# A nanobody against the sheet and helix face of RsfS

The surface this nanobody covered on RsfS, a ribosomal silencing factor from Actinomycetes, spanned several strands, the loops beside them and a neighbouring helical stretch. It mixed aromatic and aliphatic side chains with charged ones. All structures and outcomes here were computed, and none was measured experimentally.

Target: MSATDRSLELTRAAAQAAADKLATSITAIDVSDQLAITDTFVIASAESERQVNAIVDAVEEALLPLGAKPQRREGRASGRWVLIDFGDIVLQAFHEEDREFYDLERLWQDCPVIEIELDEPADA

Starting nanobody: EVQLVESGGGLVQPGGSLRLSCAASGFTFSDYNMGWFRQAPGQEREFVALITWSGGGTDYSDSAKGRFTISRDNAKNTVYLQMNSLKPEDTGVYFCAARRGYGPLYTAEFVDYWGQGTQVTVSS

Predicted starting complex, target first:
Amino acid sequence: MSATDRSLELTRAAAQAAADKLATSITAIDVSDQLAITDTFVIASAESERQVNAIVDAVEEALLPLGAKPQRREGRASGRWVLIDFGDIVLQAFHEEDREFYDLERLWQDCPVIEIELDEPADA
Amino acid sequence: EVQLVESGGGLVQPGGSLRLSCAASGFTFSDYNMGWFRQAPGQEREFVALITWSGGGTDYSDSAKGRFTISRDNAKNTVYLQMNSLKPEDTGVYFCAARRGYGPLYTAEFVDYWGQGTQVTVSS
Repeated sequence: MSATDRSLELTRAAAQAAADKLATSITAIDVSDQLAITDTFVIASAESERQVNAIVDAVEEALLPLGAKPQRREGRASGRWVLIDFGDIVLQAFHEEDREFYDLERLWQDCPVIEIELDEPADA
Repeated sequence: EVQLVESGGGLVQPGGSLRLSCAASGFTFSDYNMGWFRQAPGQEREFVALITWSGGGTDYSDSAKGRFTISRDNAKNTVYLQMNSLKPEDTGVYFCAARRGYGPLYTAEFVDYWGQGTQVTVSS
């Protein structure tokens, strides 16, 4: 099983929104073989709790016109590990100092990485 | 059947120490973030500590920082909470909690599995 075209569209939009907020890293993982409902994780990191929350806000705003609404949110008060579940995709945003980011990627290391081409904000 | 069985609770004087254990079975322990929540009489369950599935990341509530240490032994399917410098406000039932490793463990609402709890009483 692989991520649907719908999920890939949402994944690209989420990744672009995170990049526009200067996420320090962005990775997309196809988890559709492992999870019944969710097709992708979009994983972004940032240098501060405030930037983590800014990324989360930007992704929520970018996905709303595409018909994807948050179904579940966790961790927003801390800004260290924030999860927003949109159903088909899940955004996870981390403070870059968190060791869980690297461990999460290791946990899902057998899942395909989704290659995303992003527009450069400075050169547009 | 999933089981989380806590032990190590009891009565201790202020300033004392206790070590809680939680033995897990019925699921792939090494794929789960583990944590401890507590519930004082008349209160809701509150987050105390979490440890990631690999053991590489930990986080604590403000009241636990510096006094409590969470650890895990994936070979024994067991998570521990070392509680030092105990105070009367630490009194309550302590619950072991598990959540699949792709989500944080800060709120009780999203816990996948709970233990039955072990009573900790800090009193002179």

Numbering is sequential along each chain, not by an antibody scheme. Each variant was built on, and compared with, the best design so far, called the incumbent.

## CDR3 and CDR2 across the sheet and helix

Y102V replaced a CDR3 tyrosine that lay against target Phe41 and Trp108 and hydrogen-bonded through its backbone to target Gln92. The variant ranked lower than the starting design and could not be placed reliably on RsfS. Valine was probably too short to fill the space the ring had occupied.

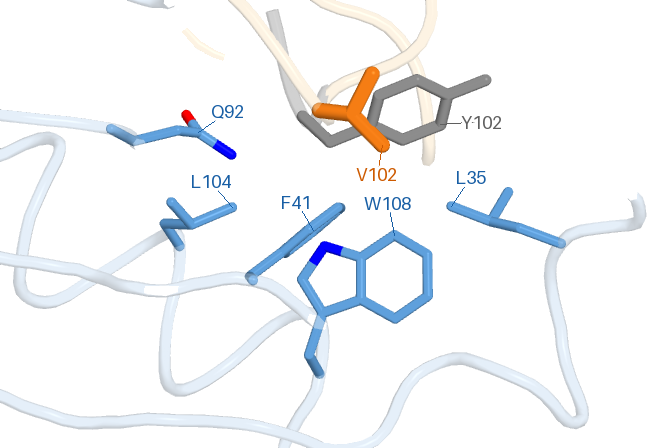
Y102V overlaid on the earlier pose, with the old side chain gray, the new one orange, and target residues including Phe41, Gln92 and Trp108 blue. Each close-up shows one of several predicted models, with close polar atoms joined by dashes; the text goes by what most predictions agree on, which may be fewer bonds.

W53G removed a CDR2 tryptophan that rested on target Asp103, Arg106 and Leu107. It came out behind in the prediction, so the starting design stayed. No dependable pose emerged, but losing a broad ring and loosening the loop were both plausible costs.

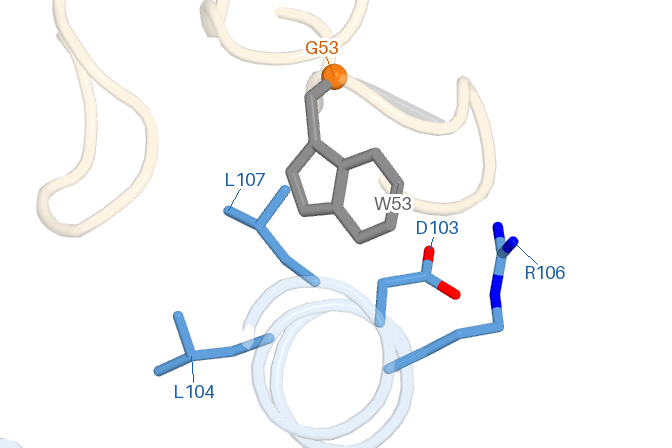
W53G overlaid on the earlier pose, beside target Asp103, Arg106 and Leu107.

G101W+G103Y changed two CDR3 glycines. Binder Gly101 had only grazed target Trp81, Leu104 and Leu107, and binder Gly103 had brushed target Trp81 and Leu83. This variant was expected to be a much stronger binder and became the incumbent.

The new Trp101 lay on target Arg106 and Leu107, and the new Tyr103 on target Phe41 and Leu83. Target Arg106 also gained a salt bridge from binder Asp31 and a backbone hydrogen bond from binder Ser30, while binder Trp53 left target Leu107 and binder Tyr102 left target Trp108. The rings likely buried hydrophobic surface that the glycines had left open, though neither was tested alone.

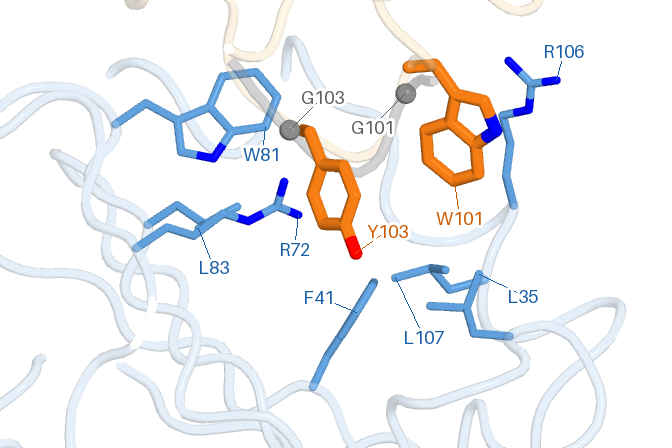
G101W+G103Y among target Phe41, Trp81, Leu83, Arg106 and Leu107.

## CDR2 beside target Asp98 and Phe101

G57A added a methyl group to a residue that had hardly reached target Phe101. The variant ranked far higher and took over as incumbent, carrying G57A+G101W+G103Y. Binder Ala57 now sat against target Asp98 and Phe101. The methyl may have filled a small gap, and alanine may also have steadied the loop.

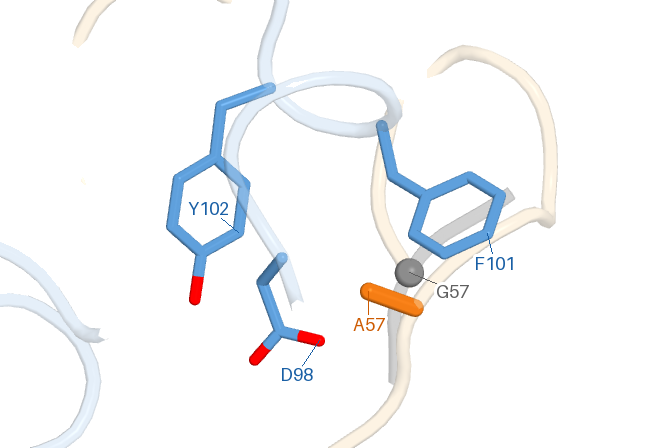
G57A next to target Asp98, Phe101 and Tyr102.

D59N+T107S altered binder Asp59, which hydrogen-bonded to target Ser78, and binder Thr107, which leaned on target Glu74 and bonded to it through the backbone. The pair fell far behind in the prediction. The asparagine only skimmed target Arg80, and the serine scarcely met target Glu74. Binder Tyr106 also lost its hold on that glutamate, and binder Trp101 left target Leu104. These conservative replacements seemed to unsettle a polar network, but their shares could not be separated.

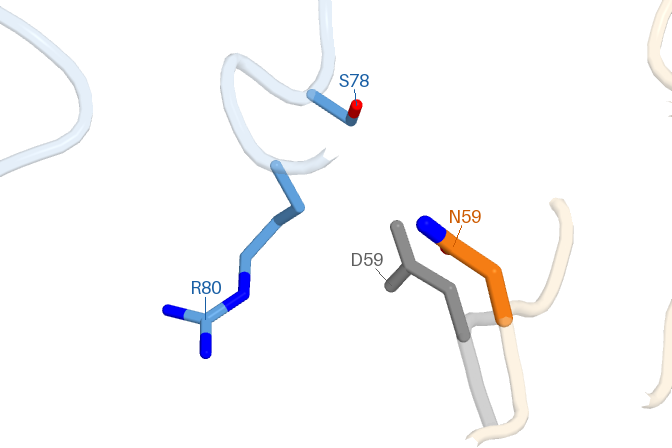
D59N with target Ser78 and Arg80.

G56M put a long side chain on a glycine in marginal contact with target Phe101. The result was expected to be a much weaker binder. Yet the methionine settled on that ring, and binder Ala57 gained contact with target Tyr102, so the contacts did not explain the drop. The turn may have needed a backbone shape that glycine adopts most easily.

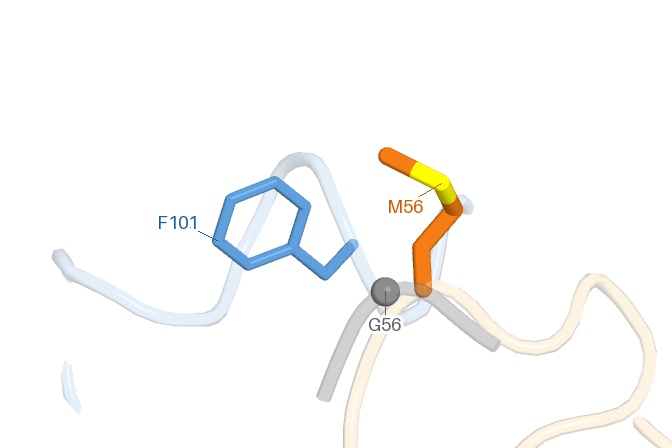
G56M beside target Phe101.

D59R reversed the charge of the aspartate bonded to target Ser78, and ranked far lower. The arginine formed a salt bridge with target Asp98 and lay on target Phe101, and the nanobody shifted. Binder Thr52, Trp53 and Ser54 engaged target Asp103, the first two giving up target Tyr102, while binder Trp101 lost target Leu104. The new salt bridge apparently did not repay the disruption of the earlier arrangement.

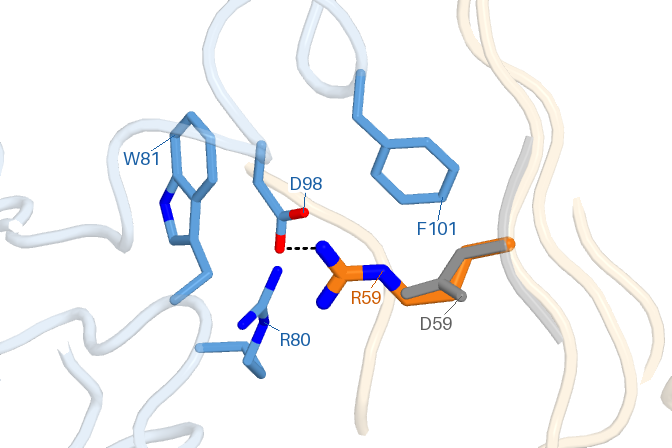
D59R, with the old binder overlaid on the new pose, near target Arg80, Asp98 and Phe101.

## CDR3 along the strands

Y102N+Y103T exchanged two rings for small polar groups. Binder Tyr102 had touched target Leu35, Phe41 and Leu107 and bonded to target Gln92, while binder Tyr103 covered target Phe41 and Leu83. The prediction put this variant far behind, with no trustworthy pose. Asparagine and threonine were probably poor partners for so hydrophobic a patch.

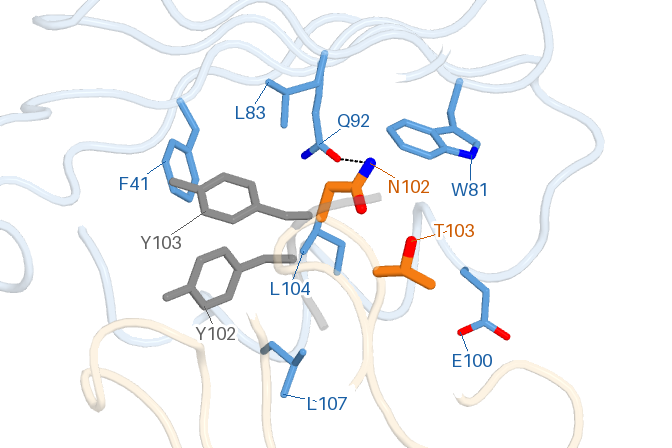
Y102N+Y103T facing target Phe41, Leu83, Gln92 and Leu107.

Y106L+F110Y came next. Binder Tyr106 had lain along target Glu74, Gly75 and Ser78, hydrogen-bonding to the glutamate and serine, and binder Phe110 had rested on target Arg72 and Glu74. The variant ranked far below the incumbent, and its placement was uncertain. Leucine lacked tyrosine's flat ring and hydroxyl, a plausible cost, although the hydroxyl added at binder position 110 could also have interfered.

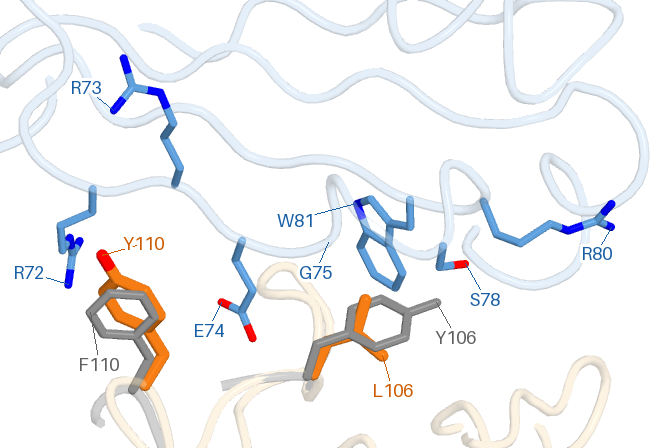
Y106L+F110Y overlaid on the earlier pose, by target Arg72, Glu74, Gly75 and Ser78.

Y103L+P104T replaced the tyrosine over target Phe41 and Leu83 and the proline nestled against target Glu74, Trp81 and Leu83. A much weaker binder was predicted, and no reliable complex emerged. Losing the aromatic face, the proline's restraint on the loop, or both could have been responsible.

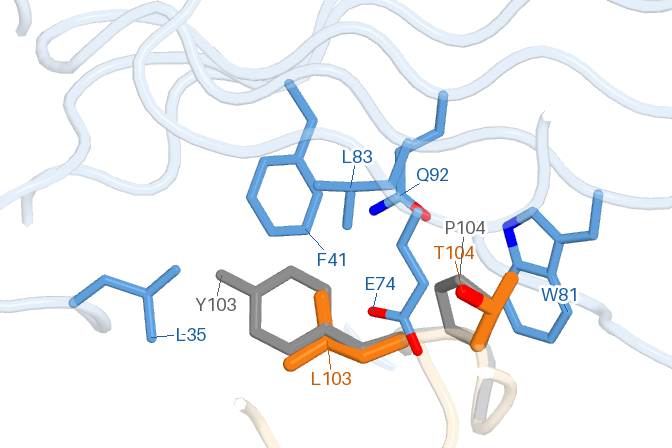
Y103L+P104T overlaid on the earlier pose, with target Phe41, Glu74, Trp81 and Leu83.

## The CDR2 turn and the hydrophobic patch

G56A+Y103W enlarged both the glycine that grazed target Phe101 and the tyrosine on target Phe41 and Leu83. It came out far behind in the prediction. The alanine found no steady partner, whereas the tryptophan kept the tyrosine's partners and added target Leu35 and Val90. Binder Asp59 reached target Arg80, but binder Thr52 and Trp53 lost target Tyr102. Either replacement might have unseated CDR2.

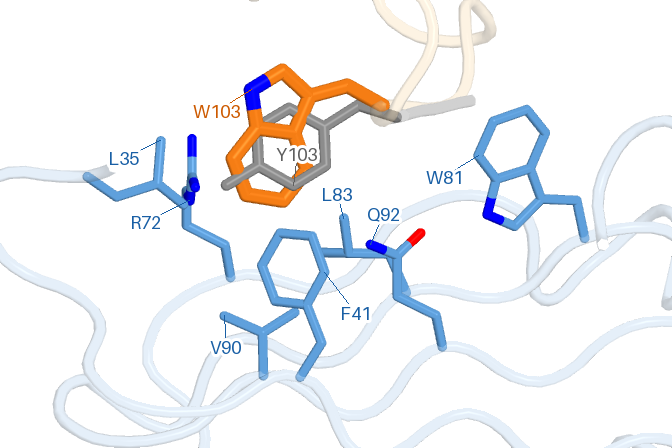
Y103W amid target Leu35, Phe41, Leu83 and Val90.

A57Y placed a ring where alanine had met target Asp98 and Phe101. This variant ranked lower. The tyrosine kept both partners and also touched and hydrogen-bonded to target Tyr102. However, binder Thr52 and Trp53 lost that same residue, and binder Asp59 lost its bond to target Ser78. The larger side chain seemed to gain contacts at its neighbours' expense.

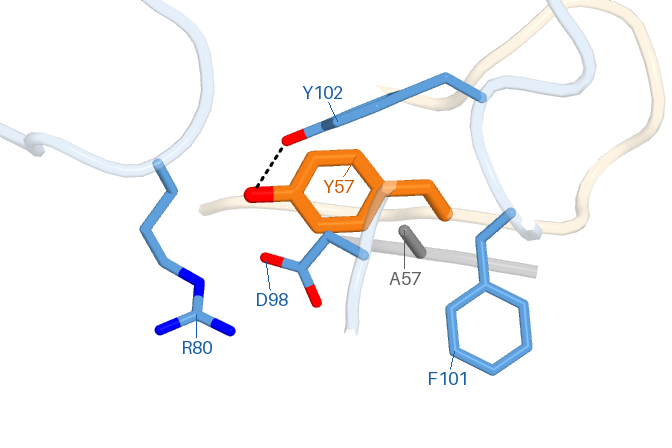
A57Y with target Arg80, Asp98, Phe101 and Tyr102.

S54N+Y102V changed a serine that brushed target Phe101 and the tyrosine lying on target Leu35, Phe41 and Leu107. It was expected to be a far weaker binder. The asparagine bonded to the backbone of target Phe101. The valine kept the backbone bond to target Gln92 but none of the ring's packing, while binder Ala57 lost target Phe101 and binder Tyr106 lost target Glu74. Together with Y102V alone, this suggested that the ring mattered beyond the backbone bond.

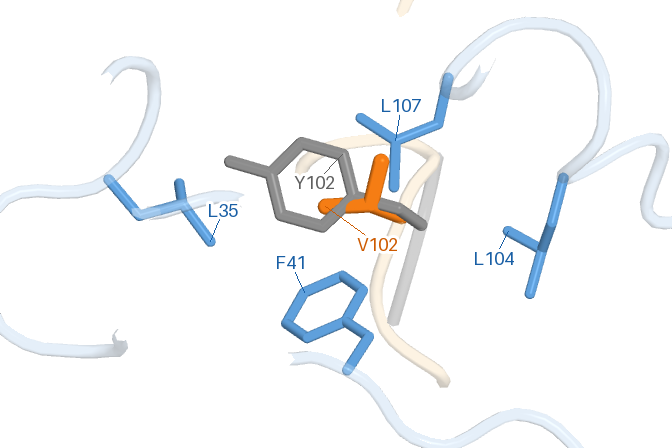
Y102V near target Leu35, Phe41, Leu104 and Leu107.

G56W put the largest side chain on the glycine at the edge of target Phe101. It ranked much lower. The tryptophan still scarcely reached that ring, while binder Trp53 lost its bond to the backbone of target Tyr102 and binder Phe110 left target Glu74. This again fitted a turn that preferred glycine.

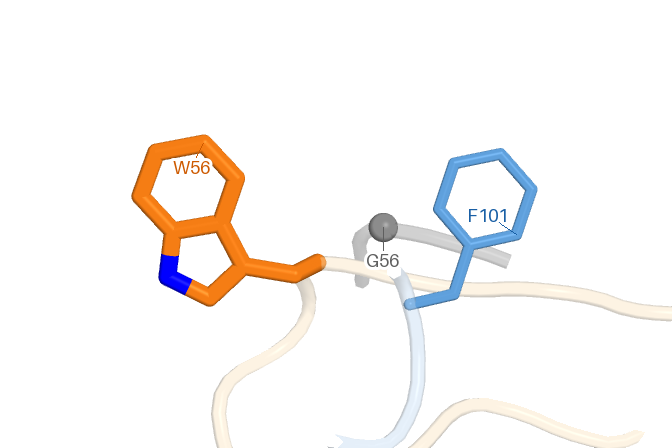
G56W alongside target Phe101.

## Around target Glu74 and Leu83

P104F+L105Y introduced aromatics in place of the proline on target Glu74, Trp81 and Leu83 and a leucine that only skimmed the glutamate. The prediction left it far behind, without a credible pose. The rings may have crowded the sheet, or CDR3 may have lost its shape without proline.

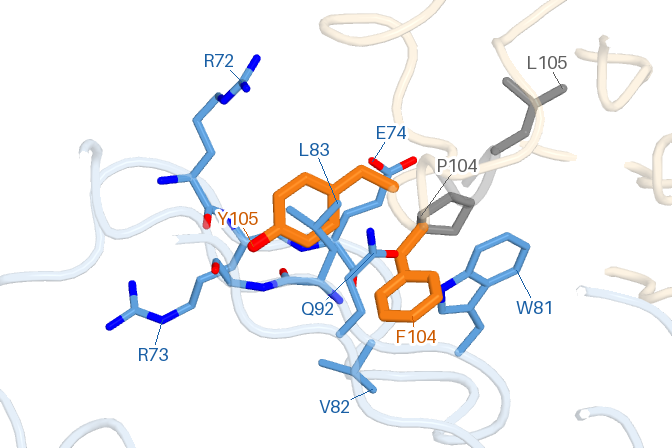
P104F+L105Y overlaid on the earlier pose, against target Arg72, Glu74, Trp81 and Leu83.

Y102F+F110R removed the hydroxyl from the tyrosine on target Leu35, Phe41 and Leu107, and replaced the phenylalanine on target Arg72 and Glu74. The variant ranked far lower and could not be positioned with confidence. Another positive charge near target Arg72, already close to binder Arg99, may have been repelled, but an effect of the missing hydroxyl could not be excluded.

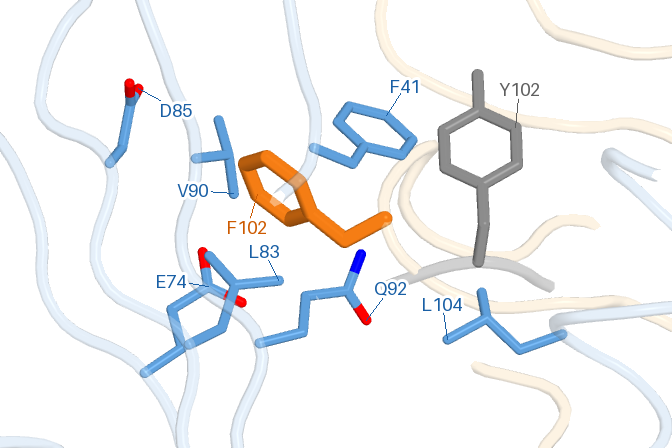
Y102F with target Phe41, Leu83, Gln92 and Leu104.

A57K+Y103W replaced the alanine on target Asp98 and Phe101 and the tyrosine on target Phe41 and Leu83. It was expected to be a much weaker binder. The lysine formed a salt bridge with target Asp98 but left target Phe101, and the tryptophan lay on target Leu83 and Val90. Binder Thr52 and Trp53 again lost target Tyr102, suggesting that extra bulk at either position disturbed CDR2.

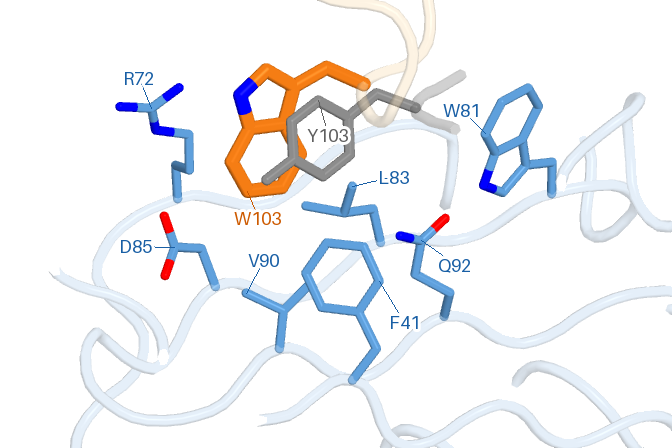
Y103W beside target Phe41, Trp81, Leu83 and Val90.

## The interface as a whole

The best design overall carried G57A+G101W+G103Y. It ranked far higher than the starting nanobody, and its interface was predicted with confidence.

Final nanobody: EVQLVESGGGLVQPGGSLRLSCAASGFTFSDYNMGWFRQAPGQEREFVALITWSGGATDYSDSAKGRFTISRDNAKNTVYLQMNSLKPEDTGVYFCAARRWYYPLYTAEFVDYWGQGTQVTVSS

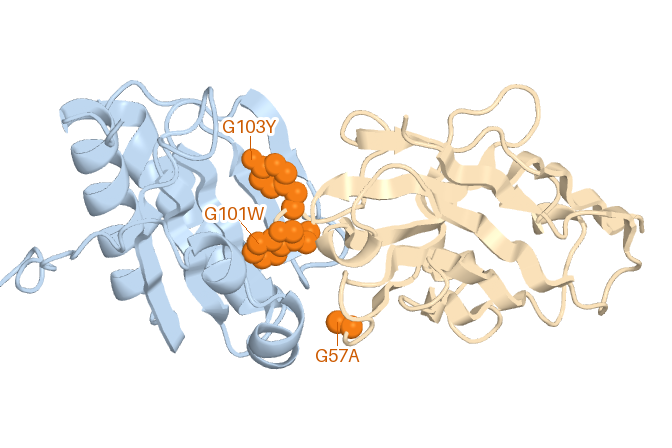
The final complex, with RsfS pale blue, the nanobody pale orange and the side chains of G57A+G101W+G103Y as orange spheres.

The predictions favored a run of CDR3 aromatics over the target's hydrophobic surface: binder Trp101 on target Leu104, Arg106 and Leu107, binder Tyr102 and Tyr103 around target Phe41, then a compact binder Pro104 against target Trp81 and Leu83. Binder Arg99, Tyr106, Thr107 and Phe110 surrounded target Glu74 with a salt bridge, backbone hydrogen bonds and packing, while binder Asp31 paired with target Arg106.

In the binder's CDR2, they favored tryptophan at 53, glycine at 56, a small alanine at 57 and aspartate at 59 facing target Ser78, with binder Thr52 and Trp53 holding target Tyr102. The things to avoid were shrinking the central rings, adding a side chain at binder position 56, bulk at 57 and positive charge at 59. Tryptophan at binder position 103 and replacements at 104, 106, 107 and 110 also fared poorly, though they were only tried in pairs. New contacts in CDR2 repeatedly failed to pay off when they displaced existing ones.